Client: The binder covers a stretch of strands and adjoining loops on a Bet v I/Major latex protein domain-containing protein from Rubroshorea leprosula.

The target sequence is: MSQLPPLQGKLKYDIEYKVPVEKIHEFWRSSFGHIPKLSPNIVQNVELVEGRWGNEGCTHNWTYNIDGKVSTSVLITEEVDCKKKYISFKVIGGDLLEPYYKSFKFVVQFTPKDDGGSMGSWILVYEKLNENVPDPISMREKSVQINKDIDAYLTQA

The starting minibinder is: DLFTRKLNRFRRAMKANGQPLTNVKVLRIVIRALRRGTPLDAEELARAAGNTTPPYRRALEAGVAATRQ

Predicted structure:
Amino acid sequence: MSQLPPLQGKLKYDIEYKVPVEKIHEFWRSSFGHIPKLSPNIVQNVELVEGRWGNEGCTHNWTYNIDGKVSTSVLITEEVDCKKKYISFKVIGGDLLEPYYKSFKFVVQFTPKDDGGSMGSWILVYEKLNENVPDPISMREKSVQINKDIDAYLTQA
Amino acid sequence: DLFTRKLNRFRRAMKANGQPLTNVKVLRIVIRALRRGTPLDAEELARAAGNTTPPYRRALEAGVAATRQ
């Protein structure tokens, strides 16, 4: 009983950034459509479907490659909090959900570091369709690499 | 929720008919209609895609029908 894997899960991971918290939060709020130029091997396209970049309700279609498989998923910017430096993105359709997850969100809060950089506290929040679905380790790994590429771009390293 | 289920039904029906939903103009119209609760029209979607071929229209019709369940 106690050994059954839960269908609901979270994967937490921290990412350090060289850029100030305001810069990385603003990128994820309104400029993430540029990601295909920054991480072209992982993300081939991010297209605005509905709403406006930067606003809650902004709906965007992602074309991405994980392990040689090109997929598409539709996400919505569910919540933006400019005081807390918090953003959540909800997956509302596409290959990320089918046939694996009933629900899937990306959640982040950015906090300043003493050296002038930032910490991003990321959480993948999901519910699996069944117990045979693995945790989304590959998605976490690609999220980390994308953020590394964003940080390099914003610092112009 | 009901919006997400209908969108996924549309996408699944399109894929099952050999026409995965990749066209952002079609996606935009579908999302708007589902949010507003207004009817979907496969012919309008075909025109938005610039593809009125019978296989594509059949896939769109299947997608529209799937949202009515």

What is that surface like?

Consultant: It mixes nonpolar side chains, such as V49, V74 and I92, with the acidic E47, E50, D95 and E98. The binder faces it with its first two helices. All structures and binding effects here are computed predictions, not experimental findings.

Client: Each variant is compared with the baseline, the best design so far, and edits always name binder residues. What does K15R do?

Consultant: Computed binding stays about level, so the baseline stands. In helix 1, K15 only grazes the target's D95. Arginine forms a salt bridge with it, but without an evident benefit.

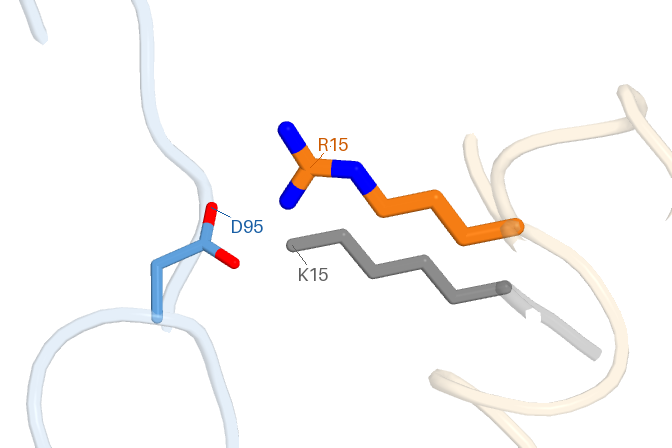
K15R beside target D95, with the old side chain in gray, the new one in orange and target residues in blue. The close-ups each come from a single predicted structure, whose polar contacts are dashed; the text counts only contacts that most of the models share.

Client: What about N8F, also in helix 1?

Consultant: It is expected to hurt. N8 lies lightly against the target's G93, G94, L97 and E98, whereas the phenylalanine variant cannot be placed reliably. A rigid ring may be too bulky so near the target's backbone.

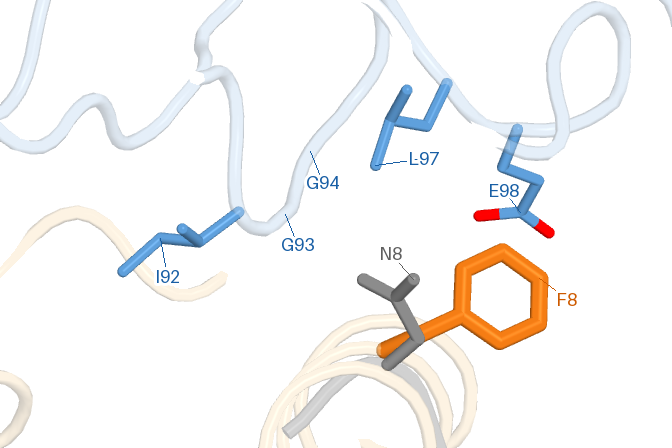
N8F with target I92, G93, G94, L97 and E98.

Client: And N8Q?

Consultant: Predicted binding hardly moves. Glutamine rests against the target's G93 and hydrogen bonds to E98 and the G94 backbone, while the binder's V24 loses contact with target V49. The changes may offset each other, and N8 stays.

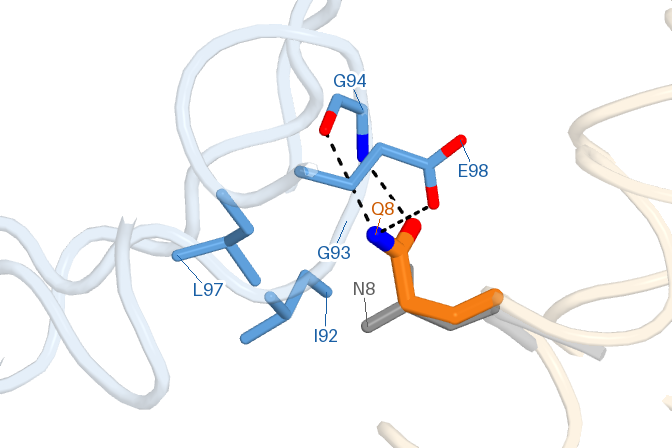
N8Q with target I92, G93, G94, L97 and E98.

Client: What happens with R12K and V24E together?

Consultant: Computed binding goes down sharply, and the binding mode becomes uncertain. In the baseline, R12 forms a salt bridge with the target's E98, and V24, in helix 2, sits against E47 and V49. A glutamate beside E47 could be repelled, and lysine has less reach than arginine, but neither edit can be singled out.

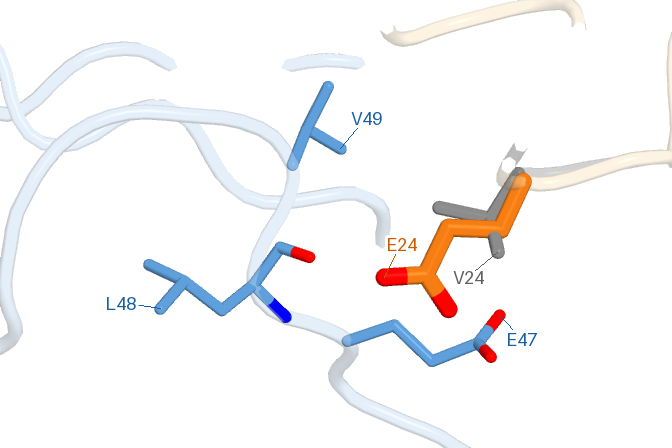
V24E with target E47, L48 and V49, the variant laid onto the earlier design's pose.

Client: How does R11M fare?

Consultant: It is predicted to bind much more tightly and becomes the baseline. From helix 1, R11 touches the target's G94; methionine lies across V74, G93 and G94. A flexible, uncharged side chain probably suits this patch of valine and backbone. Nearby, the binder's R12 settles against target E98, and K15 gains a salt bridge to D95.

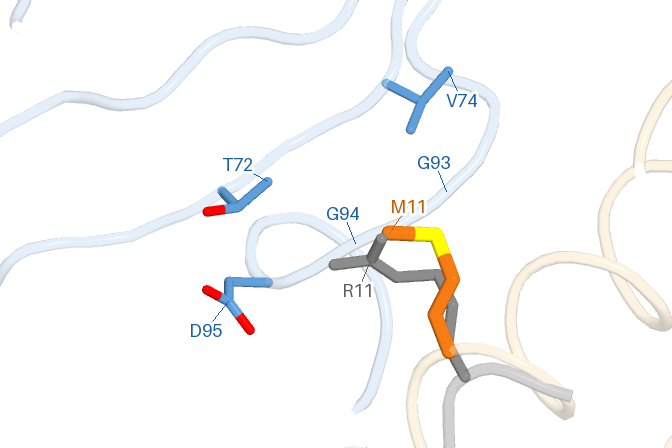
R11M with target T72, V74, G93, G94 and D95.

Client: What does F3S do at the start of helix 1?

Consultant: It is expected to make little difference. F3 leans on the target's I92, and serine makes no lasting contact, so the ring seems dispensable. The baseline is unchanged.

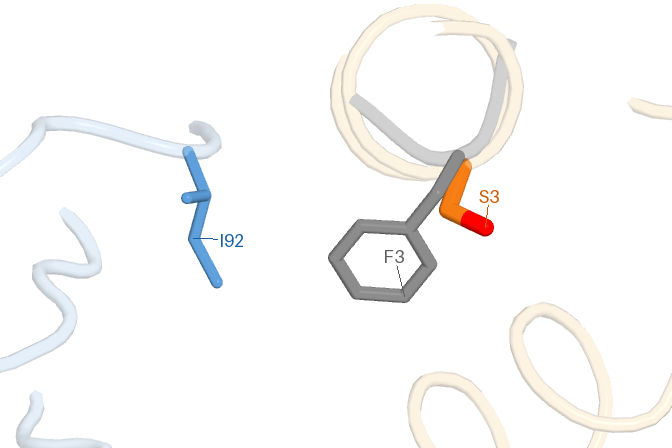
F3S with target I92.

Client: And L7D, one turn along?

Consultant: That variant is predicted to bind far more weakly. L7 also rests on the target's I92, but with aspartate there is no dependable placement of the binder. Putting a charge against a hydrocarbon side chain is probably costly.

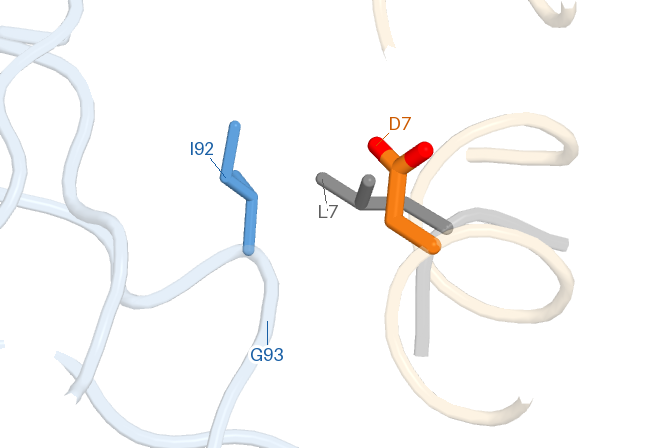
L7D with target I92 and G93.

Client: What about K15N?

Consultant: Computed binding falls steeply. The salt bridge from K15 to the target's D95 gives way to a hydrogen bond from asparagine. Since arginine is tolerated in the starting design, the position appears to need a long, positive side chain.

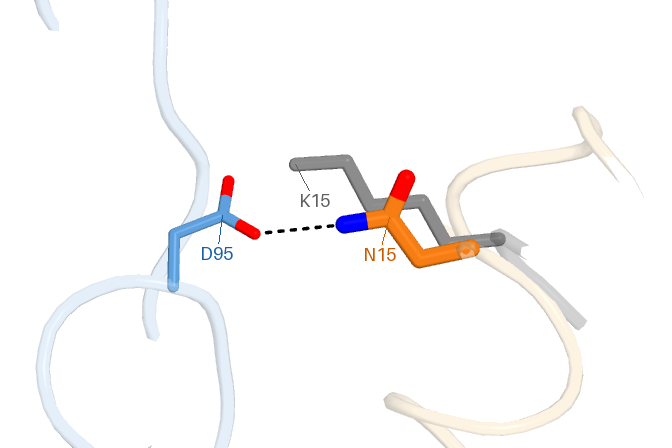
K15N with target D95.

Client: How does T52D compare?

Consultant: It leaves predicted binding much as it is and is not kept. This binder loop position has no sustained contact with the target as either threonine or aspartate.

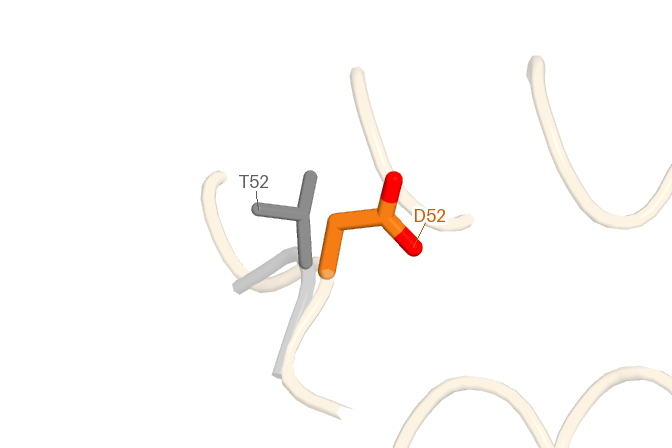
T52D, with no target residue close enough to be drawn.

Client: And F3D?

Consultant: It is expected neither to help nor to hurt appreciably, so F3 remains. Aspartate gives up the contact with the target's I92, as serine does. Positions 3 and 7 touch the same target residue, yet only position 3 tolerates this charge.

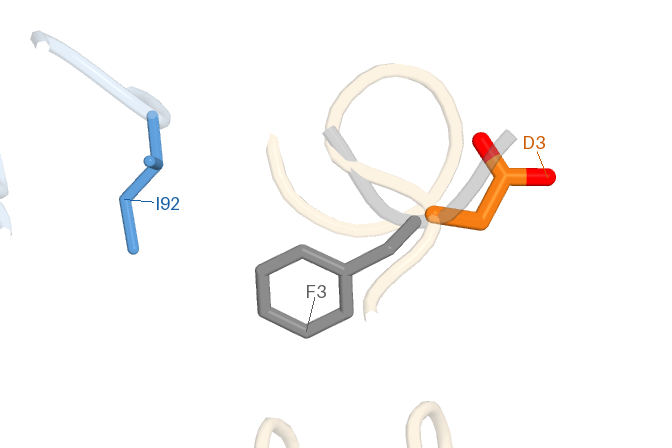
F3D with target I92.

Client: What does L7K do?

Consultant: It is expected to hurt badly. Leucine's contact with the target's I92 gives way to an uncertain binding mode. With both charges faring poorly, the likely requirement is a nonpolar side chain.

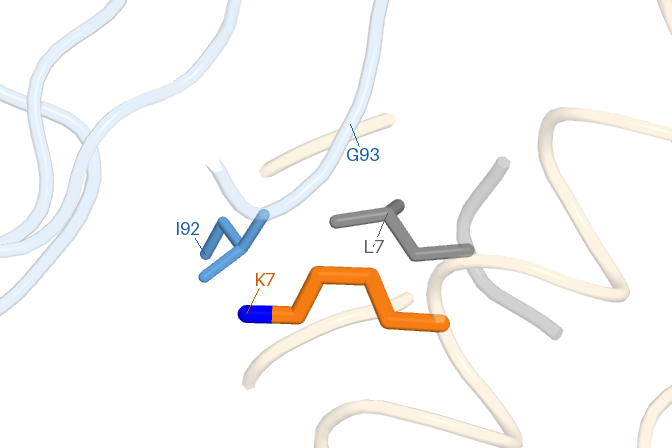
L7K with target I92 and G93.

Client: What about L7V with A42P?

Consultant: Computed binding goes up, and both edits enter the baseline. Valine keeps leucine's contact with the target's I92, while position 42, in helix 3, stays off the interface. The binder's T4 gains a hydrogen bond to target K90, K15 gains one to the E98 backbone, and T22 meets T72. Meanwhile F3 leaves I92, and N8 and M11 lose their contacts with G94. This suggests a small reseating, though this variant alone cannot assign the credit.

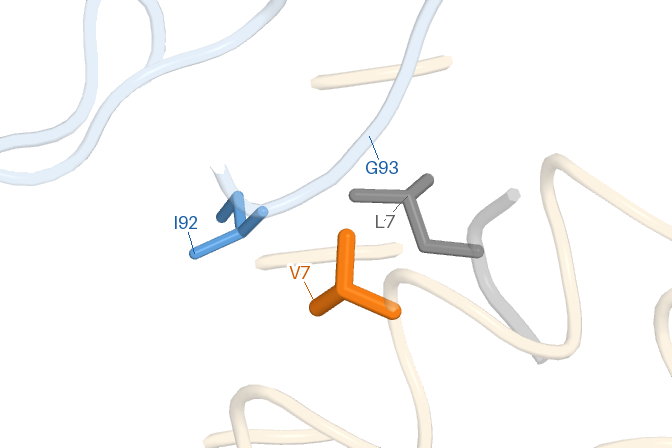
L7V with target I92 and G93.

Client: How does L27F fare in helix 2?

Consultant: It is predicted to bind much more weakly. L27 touches the target's V74, and phenylalanine spreads over V49 and N61 too. However, the binder's K15 and R28 lose hydrogen bonds to the target backbone, and T22 leaves T72. The ring may push the binder out of position, which new contacts from its D1, F3 and M11 do not make up for.

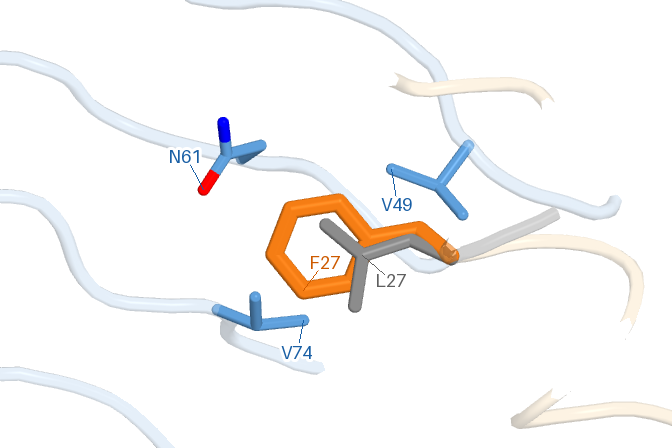
L27F with target V49, N61 and V74.

Client: What does K15R do on this baseline?

Consultant: Computed binding is essentially unchanged, and lysine stays. Arginine keeps the salt bridge to the target's D95 and trades the hydrogen bond with the E98 backbone for a salt bridge with that side chain. Either positive residue seems to suit this acidic loop.

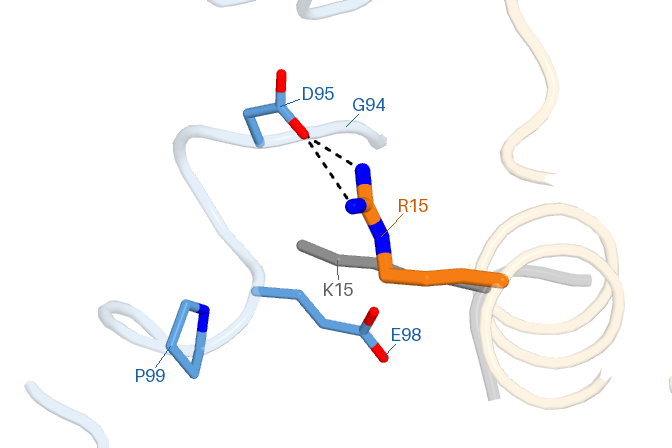
K15R with target G94, D95, E98 and P99.

Client: And V7L, with P42 left in place?

Consultant: It is expected to hurt. Leucine still touches the target's I92, but the binder's T4, K15 and R28 lose hydrogen bonds to K90, E98 and L48, even as R12 and R32 add contacts. This isolates position 7: valine is favored, perhaps because its smaller size lets the helix sit better. V7 stays.

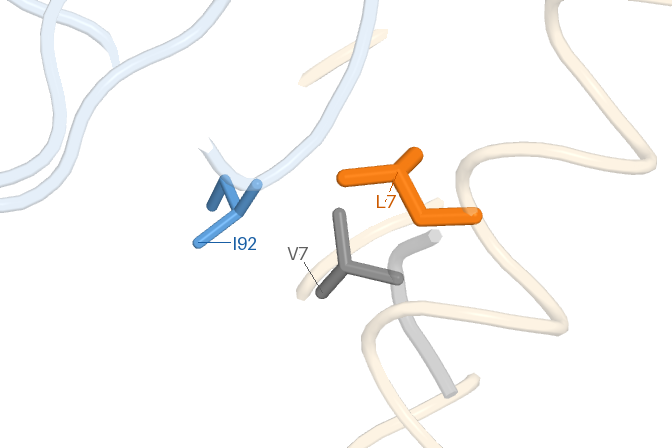
V7L with target I92.

Client: What about V24M?

Consultant: Predicted binding holds roughly steady, so the edit is not adopted. Methionine touches the target's E47, V49 and N61, just as valine does. The binder's L27 and I31 gain contact with V49 and R28 pairs with E47, while T22 leaves T72. There seems to be room for a longer side chain, but no reward.

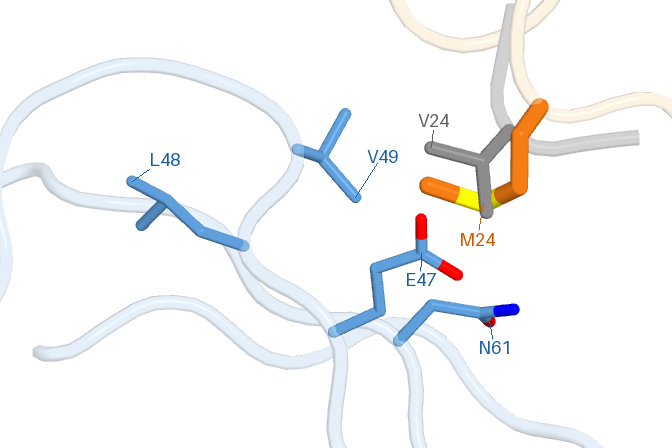
V24M with target E47, L48, V49 and N61.

Client: How do F3D and T22L do together?

Consultant: The pair is expected to have little effect, and the baseline stands. F3 now only brushes the target's I76, and aspartate makes no stable contact. In the loop before helix 2, leucine rests on target T72 as threonine does. The binder's K15 loses its hydrogen bond to the E98 backbone at no evident cost.

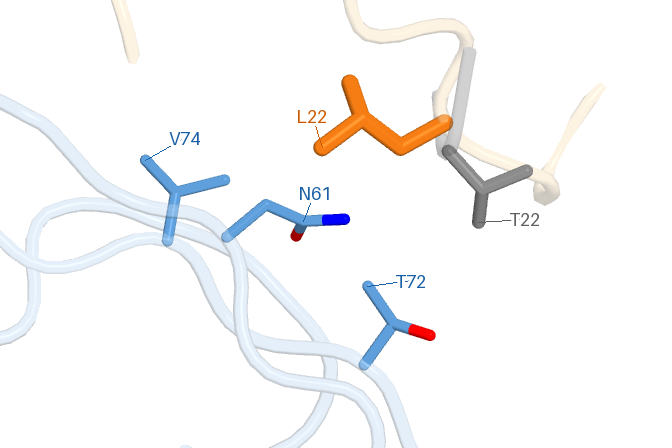
T22L with target N61, T72 and V74.

Client: What does R35H do?

Consultant: Computed binding drops a long way. From helix 2, R35 forms a salt bridge with the target's E50 and a hydrogen bond to the G57 backbone. Histidine, shorter and mostly uncharged, keeps neither, which probably explains the drop. The binder's I31 also leaves E50, and K15 and R28 lose hydrogen bonds to the target backbone, despite gains along helix 1.

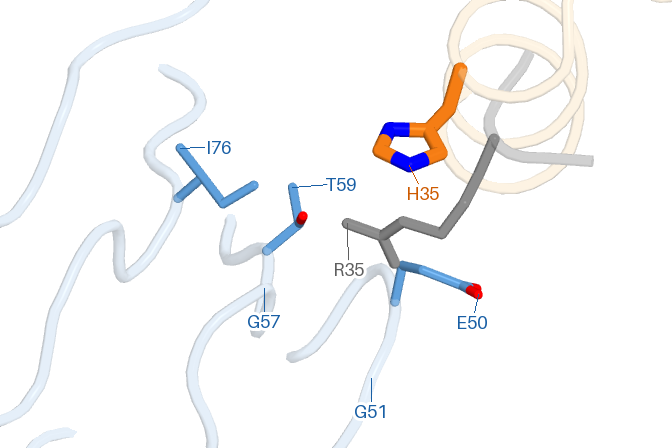
R35H with target E50, G51, G57, T59 and I76.

Client: And V24T?

Consultant: It is predicted to bind more tightly and becomes the baseline. Threonine has nearly valine's shape and still rests against the target's E47 and V49, but its hydroxyl adds hydrogen bonds to E47 and N61. That likely suits this partly polar site. The binder's T22 also gains a backbone hydrogen bond to N61, and L27 comes against that residue.

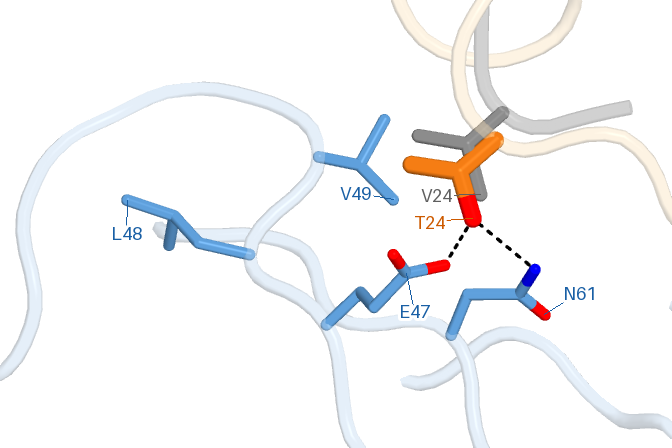
V24T with target E47, L48, V49 and N61.

Client: Which design comes out best overall?

Consultant: The one carrying L7V, R11M, V24T and A42P. It is predicted to bind far more tightly than the starting design, with a confidently modelled interface.

Its sequence is: DLFTRKVNRFMRAMKANGQPLTNTKVLRIVIRALRRGTPLDPEELARAAGNTTPPYRRALEAGVAATRQ

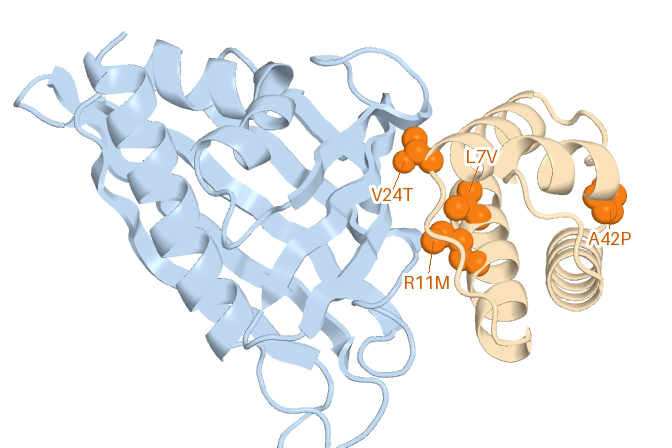
The final complex, with the target pale blue, the binder pale orange and side chains that differ from the start as orange spheres.

Client: So what does this target want from a binder?

Consultant: The predictions favor modestly sized nonpolar side chains at the center: valine at binder position 7 against target I92, methionine at 11 over V74 and G93, and leucine at 27 against N61 and V74. At 24 they favor threonine, which combines a compact shape with hydrogen bonds to E47 and N61.

Around that center, they favor long positive side chains: lysine or arginine at 15 for target D95, and arginine at 35 reaching toward G57 and the region of E50. The binder's R12 and R32 also pair with E98 and E50, and R28 bonds to the L48 and V49 backbone, though no variant isolates their contributions.

Binder positions 3 and 52 appear forgiving, and P42 has no demonstrated benefit of its own. The predictions argue against either charge at 7, phenylalanine at 8 or 27, shorter neutral residues at 15 or 35, and combining lysine at 12 with glutamate at 24. Extra contacts alone are a poor guide, since several variants add them without improving computed binding.